Nanobody substitutions against a putative phospholipid-binding protein

The site on this putative phospholipid-binding protein posed a problem of mixed chemistry. Its helices and neighboring loops set leucine and methionine among arginines and a glutamate, so a binder had to cover nonpolar surface while accommodating charge. No experiment informed this work: all structures and binding effects were computed.

Target sequence: MIGQASTLDTGCATEAYDSVRTHLMERQIAHRAFGRIYDLHVDCSGGRVVLQGRCRTYHTKQLAHEAALDLAESSARVDNQIVVG

Starting nanobody: QVQLVESGGGSAQPGGSLRLSCAVSGSIALIDSMGWFRQAPGKQRELVARIKNIDDSTNYADSVKGRFTISRDNGWNTVYLQSNSLKPEDSAVYYCNVIKLGFRTPDEPDYWGQGTQVTVSS

Predicted structure:
Amino acid sequence: MIGQASTLDTGCATEAYDSVRTHLMERQIAHRAFGRIYDLHVDCSGGRVVLQGRCRTYHTKQLAHEAALDLAESSARVDNQIVVG
Amino acid sequence: QVQLVESGGGSAQPGGSLRLSCAVSGSIALIDSMGWFRQAPGKQRELVARIKNIDDSTNYADSVKGRFTISRDNGWNTVYLQSNSLKPEDSAVYYCNVIKLGFRTPDEPDYWGQGTQVTVSS
């Protein structure tokens, strides 16, 4: 409940806030992965950025992971659920 | 910690073309919009072109519509201004501008490049 704990435990702030940021994040990750992630979805829950989608290579999955860490300014944990296959 | 470095300026003849580039480097951050402004001697800095990252909508100064095109490269780390059919009145220092959107908070700080000179001979 205390604002300082929320500040230290960064990531998702409010629902409206998070929706805009997750949409921008989806767009920027998609472009950084050269459009090679299918059905990309980014969700922000419990202080974690969750990546979902499908791609053909582990390299592409890693690009998405690194992009998410950068865009969250390393203030959130990244849970990368993108499926390679 | 967004850093902006412009390139591609120089001299052109009327009717010529130049492609300006702005590399966005440092820590990658959520970017709300990317754009170009210009300032001629004795004049105020004016918007030339802007692109919003949420939906790719663009805004151009009337004086450049149909001649200039703003675009981005893969990953949106570089913004371009393709400047065609150049006129002497396009001579100015061109500045790259980026508005950042904070991940945790709704702040939108403006970031500016150092500027690159475009000179179109009269």

Numbering runs sequentially along each chain, without an antibody numbering scheme. Residues belong to the nanobody unless marked as the target's. A script chose the substitutions, and each mutant was compared with its parent, the best design up to that point.

1. D32->Y replaced a CDR1 aspartate that had no lasting contact with the target. The substitution was predicted to be helpful, and the mutant became the parent. Y32 lay against target V20, and the nanobody repositioned, bringing A29 to target L71 and L101 to target Y17 while L30 left target M25 and L71. A neutral side chain may have suited this nonpolar patch better than a carboxylate, although the wider rearrangement could also have contributed.

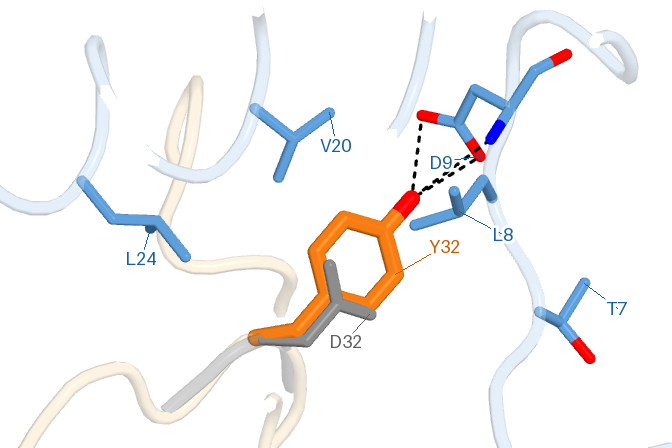
D32->Y near target V20 and L24, with the old binder laid onto the new pose; in close-ups, old side chains are gray, new ones orange and target residues blue. Throughout, dashed lines are the polar contacts of just the one model drawn; the text follows the consensus of the predictions, so the two can differ.

2. Y32->H/I54->S/P106->G altered all three CDRs. Y32 had touched target V20, and P106 target Y17; I54 had rested against target V20 and H23, with a backbone hydrogen bond to target R27. By the model, this mutant was far less likely to bind. No reliable binding arrangement emerged. Loss of nonpolar surface and a looser CDR3 were plausible causes, but their shares could not be separated.

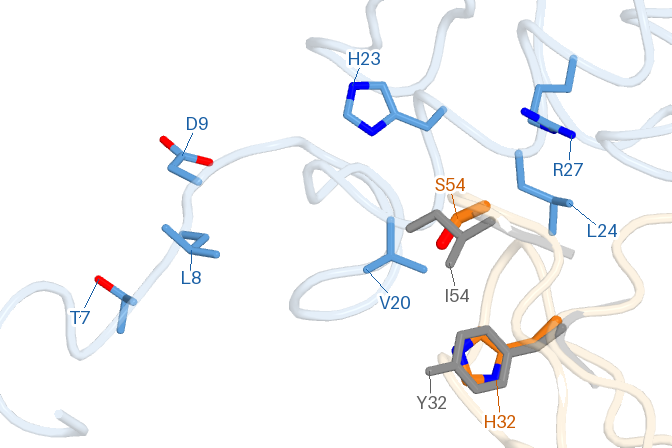
I54->S and Y32->H, with target V20, H23, L24 and R27.

3. D56->S removed the CDR2 carboxylate that formed a salt bridge with target R27. This was predicted to be very damaging. Serine found no stable partner, and framework W76 lost target L24 and Q28, although L30 regained target M25 and L71. The charge pair probably mattered, perhaps especially because framework R72 had placed another positive charge near target R27 in the starting design.

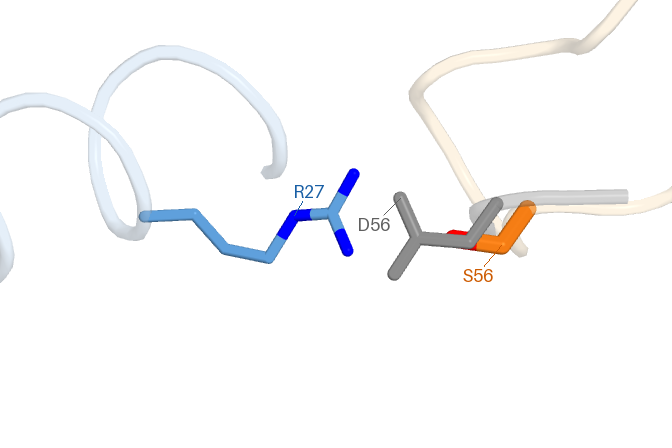
D56->S beside target R27.

4. D56->W put a large aromatic ring in place of the same partner of target R27. The prediction was strongly harmful, and the model could not place the nanobody with confidence. Tryptophan can stack against arginine, but here it apparently did not make up for the negative charge.

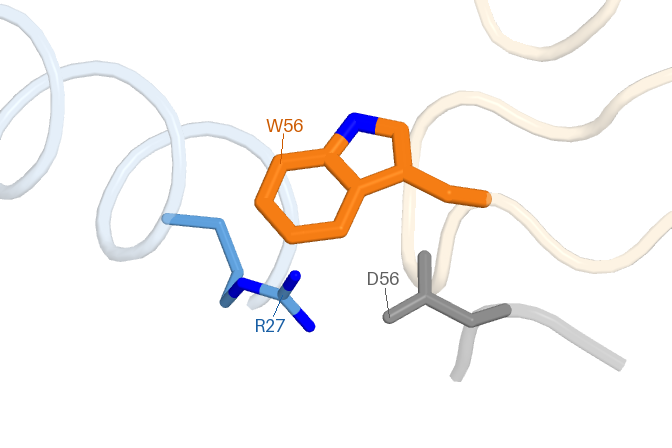
D56->W beside target R27.

5. D56->R/F103->N/D110->Y changed the aspartate paired with target R27 and two CDR3 residues. F103 had sat among target R21, M25, C44, V49, A72 and A76, with backbone hydrogen bonds to target Y17 and R21; D110 had only grazed target A5. The combination was predicted to be severely damaging and gave no dependable complex. Facing arginine with arginine and putting a small amide in a largely nonpolar pocket were both likely liabilities, though neither was isolated.

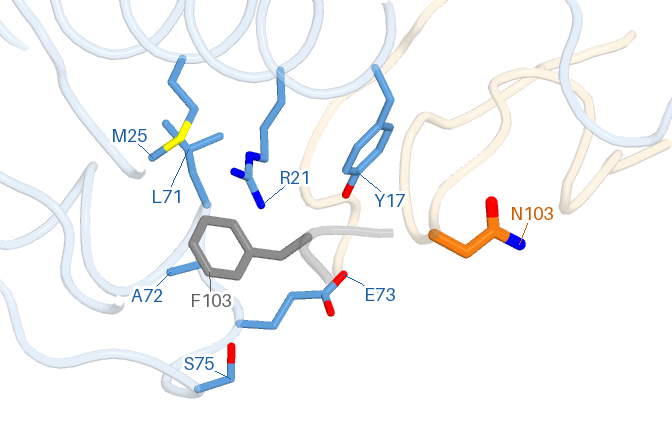
F103->N with target R21, M25 and A72, the mutant laid onto the earlier design's pose.

6. L101->Y/E108->Q/D110->K fell entirely within CDR3. L101 had contacted target Y17, V20 and L24, E108 had been near the like charge of target E73, and D110 had skimmed target A5. Binding was much less likely for this mutant, by the model. Y101 kept the leucine's partners and added target R21, while Q108 and K110 held no contacts. The nanobody moved, making new hydrogen bonds but parting F103 from its packing against target R21. The bulkier tyrosine may have displaced the loop, but the contacts did not clearly explain so large a loss.

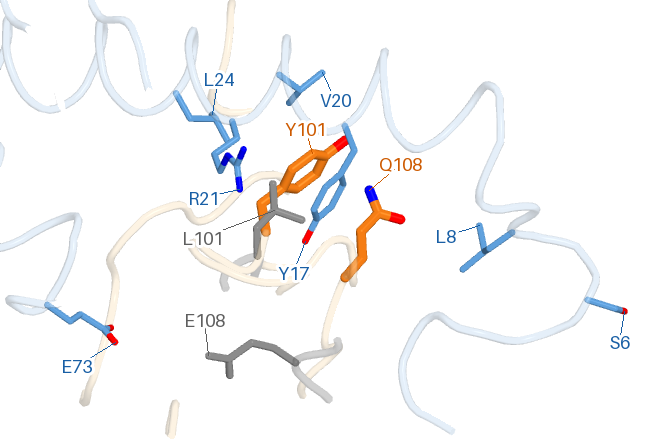
L101->Y and E108->Q, with target Y17, V20, R21, L24 and E73.

7. D110->F, on its own, exchanged the aspartate at the edge of target A5 for an aromatic residue. It was predicted to be harmful. F110 reached target T10, Y32 gained target L24, and E108 no longer sat close to target E73. These changes looked favorable and left the result unexplained.

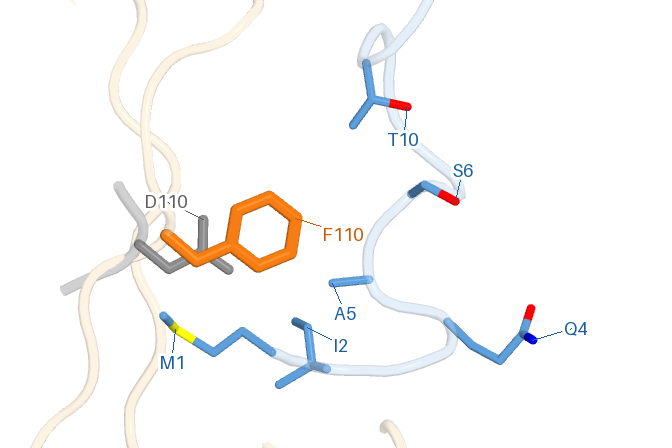
D110->F near target A5 and T10.

8. L30->S shortened a CDR1 leucine that leaned on target R21. The model predicted it to be highly damaging and offered no trustworthy placement. Serine was probably too small and polar for a position bordered by target L24, M25 and L71.

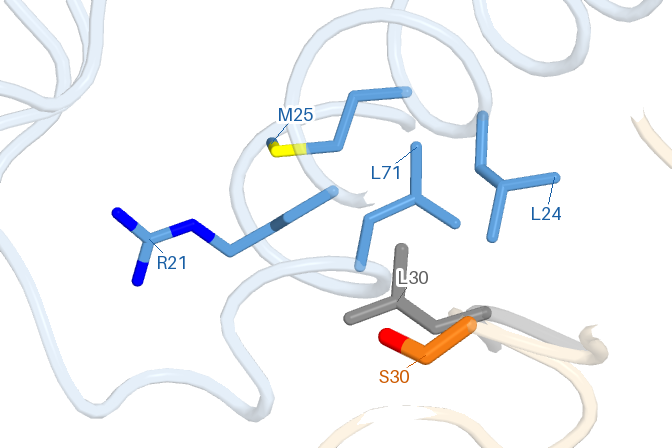
L30->S with target R21, L24, M25 and L71, the mutant laid onto the earlier design's pose.

9. Y32->L swapped the ring next to target V20 for an aliphatic side chain. The mutant was less likely to bind, by the model. L32 touched target L24 instead, W76 lost that same residue, and the G75 backbone lost its hydrogen bond to target Q28. Leucine may have disturbed the fit of neighboring residues; hydrophobicity alone was evidently not the requirement.

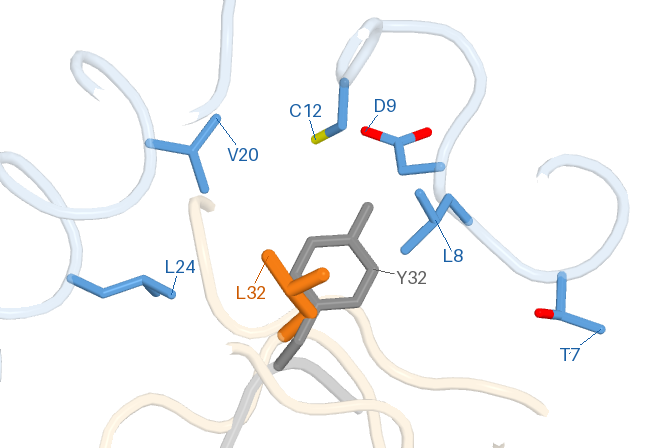
Y32->L near target V20 and L24.

10. L30->I replaced the leucine against target R21 with its isomer. The change was predicted to be very harmful, leaving the binding geometry uncertain. With serine also failing here, this suggested a need for leucine's shape as well as its nonpolar character, since isoleucine branches closer to the backbone.

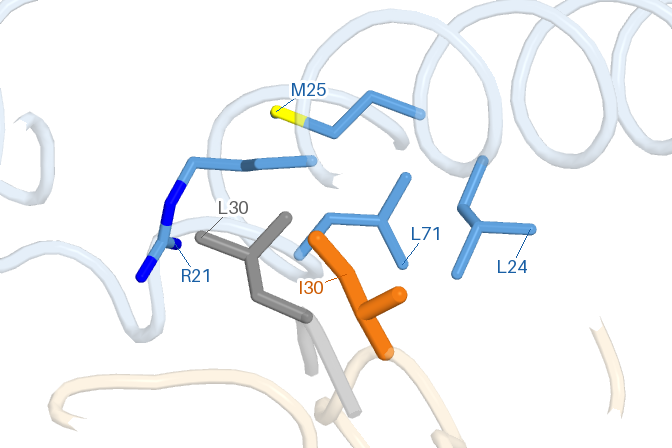
L30->I with target R21, L24, M25 and L71.

11. P106->G, this time alone, removed the CDR3 proline that met target Y17. A damaging effect was predicted, though milder than in mutant 2. Glycine made no persistent contact, and the nanobody shifted: Y32 left target V20 and L101 left target Y17, while F103 gained target E73 and the G102 backbone bonded to target R21. Proline may have helped to hold the loop's shape.

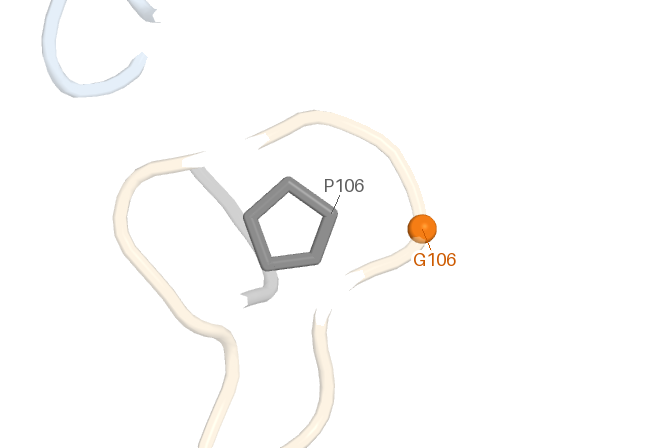
P106->G, with the old binder laid onto the new pose and no target residue close enough to draw.

12. I28->T changed a CDR1 isoleucine that only brushed target R32. This was predicted to be advantageous, and the mutant, retaining Y32, became the parent. The backbones of T28 and L30 now hydrogen-bonded to target Q28, in place of G75. W76 gained target R27 and R104 bonded to target S75, although K100 lost its salt bridge with target E73. The smaller, more polar threonine probably let CDR1 settle against the target's glutamine.

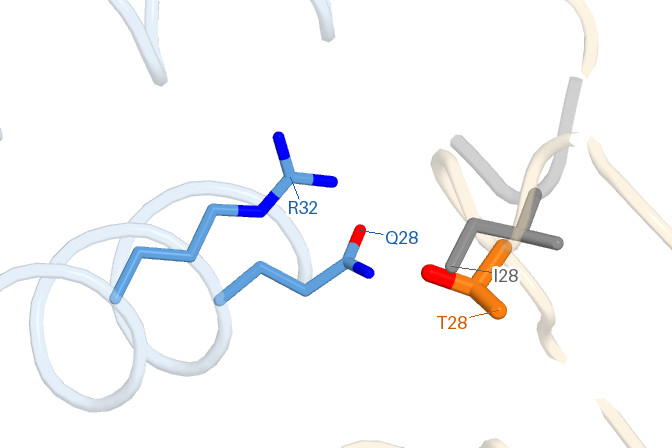
I28->T near target Q28 and R32.

13. S33->T/F103->W/T105->P combined a CDR1 position that made no regular contact with two in CDR3. F103 had occupied the pocket around target M25, C44 and V49, and the T105 backbone had hydrogen-bonded to target Y17. Together they were predicted to be strongly damaging. T33 stayed clear of the target, and P105 touched target Y17 without the hydrogen bond. In the shifted complex, W103 kept most of the pocket but lost target C44 and the backbone bond to target Y17. Proline, which lacks a backbone NH, was one possible cause.

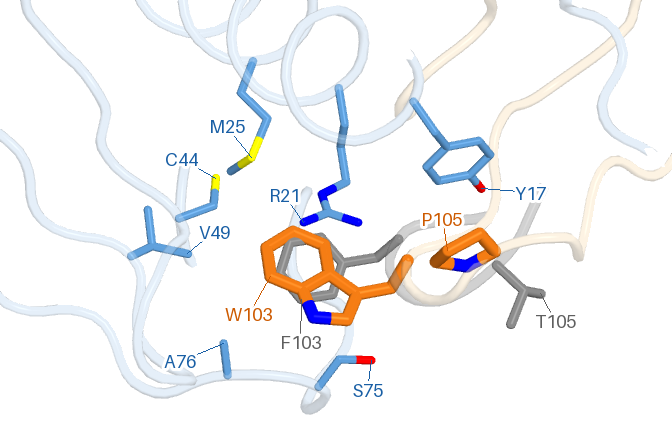
F103->W and T105->P, with target Y17, R21, M25, C44 and V49.

14. T105->P alone replaced the threonine whose backbone bonded to target Y17. It was predicted to be harmful, though less so than the preceding combination. P105 made only a glancing contact with target R21. As the nanobody moved, F103 lost its bond to target Y17, and both F103 and L30 lost packing against target R21. Proline probably imposed an unsuitable backbone geometry, which could account for part of the loss in mutant 13.

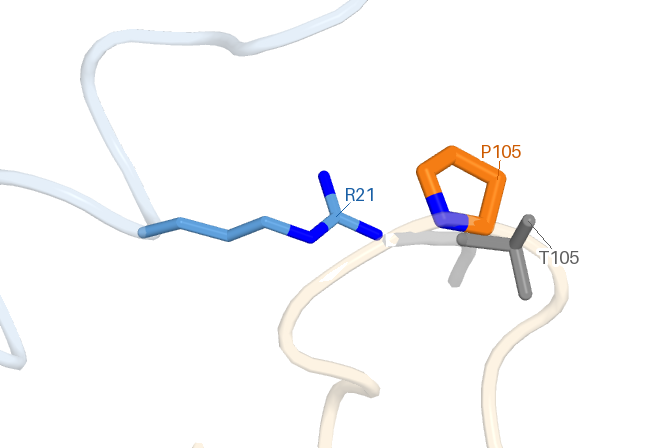
T105->P near target R21, with the old binder laid onto the new pose.

15. S33->T/G102->Q/F103->W involved the noncontacting S33, a glycine whose backbone bonded to target Y17, and the pocket phenylalanine. By the model, this mutant was more likely to bind, and all three substitutions joined Y32 and T28 in the parent. T33 remained out of contact, and the Q102 backbone bonded to target R21. In a new orientation, W103 lay among target C12, R21, T22, M25, C44, V49 and A72, hydrogen-bonding to the backbone of target G11 and, through its own backbone, to target A13. K100 recovered its salt bridge with target E73. An indole offers both a broad nonpolar face and an NH donor, which may have suited this pocket. However, T33 and W103 had also been present in mutant 13, so the benefit depended on context and could not be assigned to one substitution.

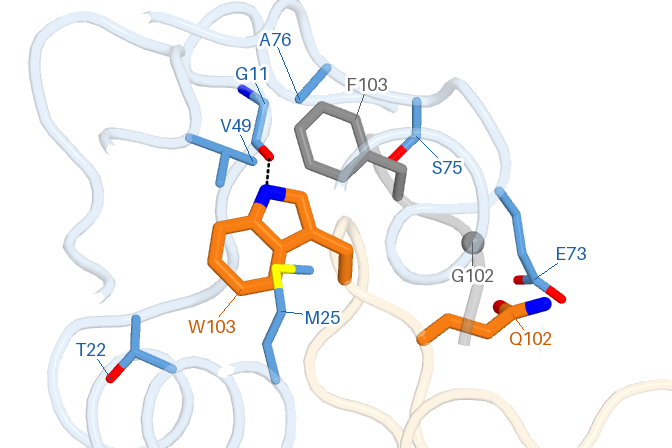
F103->W and G102->Q, with target G11, T22, M25 and V49.

16. S27->R/I31->V/D107->E altered two CDR1 residues that lightly touched target E73 and L24, respectively, and a CDR3 aspartate whose backbone bonded to target R21. The set was predicted to be very harmful. The nanobody's R27 formed a salt bridge with target E73 and V31 remained marginal, but E107 lost the bond to target R21, and T28 and L30 lost theirs to target Q28. The new charge pair apparently did not repay those backbone bonds, though no single substitution could be blamed.

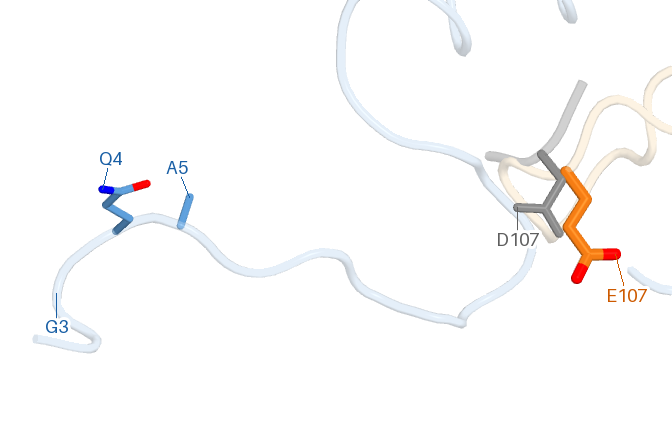
D107->E near target G3, Q4 and A5.

17. Y32->S removed the ring that now spanned target V20 and L24. This was predicted to be tolerated, with essentially no change, and the parent was kept. S32 scarcely reached target L24, while I54 moved from target L24 to V20 and gained a backbone bond to target R27. I54 may have compensated; in this parent, at least, the ring appeared dispensable.

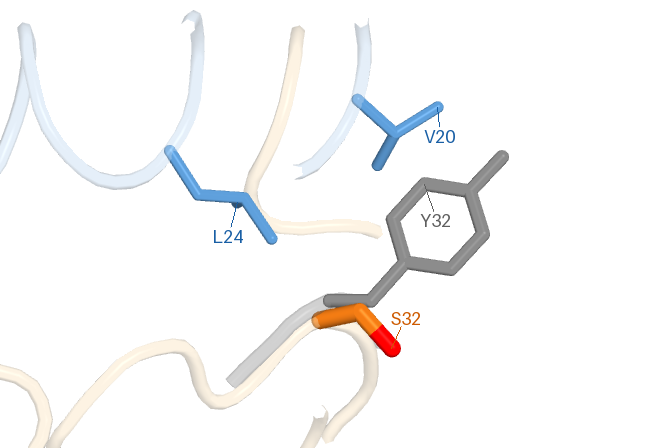
Y32->S near target V20 and L24.

The best design was mutant 15, carrying I28->T/D32->Y/S33->T/G102->Q/F103->W. It was predicted to be far more likely to bind than the starting nanobody, and its interface was modelled with confidence.

Final nanobody: QVQLVESGGGSAQPGGSLRLSCAVSGSTALIYTMGWFRQAPGKQRELVARIKNIDDSTNYADSVKGRFTISRDNGWNTVYLQSNSLKPEDSAVYYCNVIKLQWRTPDEPDYWGQGTQVTVSS

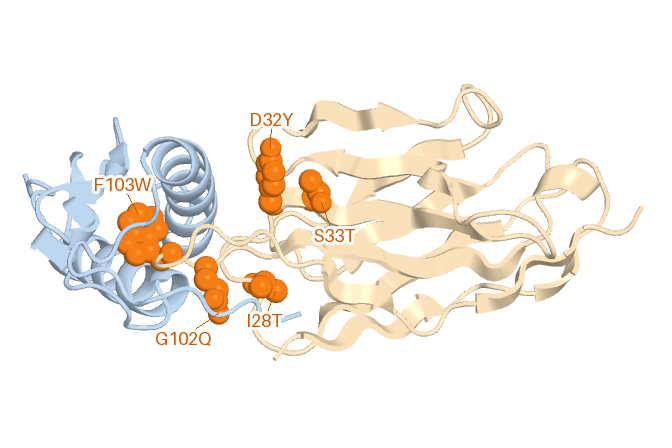
The whole final complex, with the target pale blue, the binder pale orange and side chains that differ from the start as orange spheres.

Against this target, the predictions favored an aspartate at 56 to pair with target R27, a leucine at 30 beside target L24 and M25, and a large aromatic at 103 in the pocket lined by target M25, C44, V49 and A72. Tryptophan served there in the best design, alongside Q102 and T33. Threonine was preferred to isoleucine at 28, with CDR1 backbone bonds to target Q28. I54, W76 and L101 covered the helix around target L24, K100 paired with target E73, and the CDR3 backbone bonded to target R21, though these roles were not tested individually. At 32, tyrosine did better than aspartate or leucine, yet serine matched it in the final background.

The predictions argued against removing the charge at 56, shrinking or rebranching L30, introducing proline at 105, replacing P106 with glycine, and placing phenylalanine at 110. They also cautioned against valuing an added contact or salt bridge when established backbone hydrogen bonds were lost with it.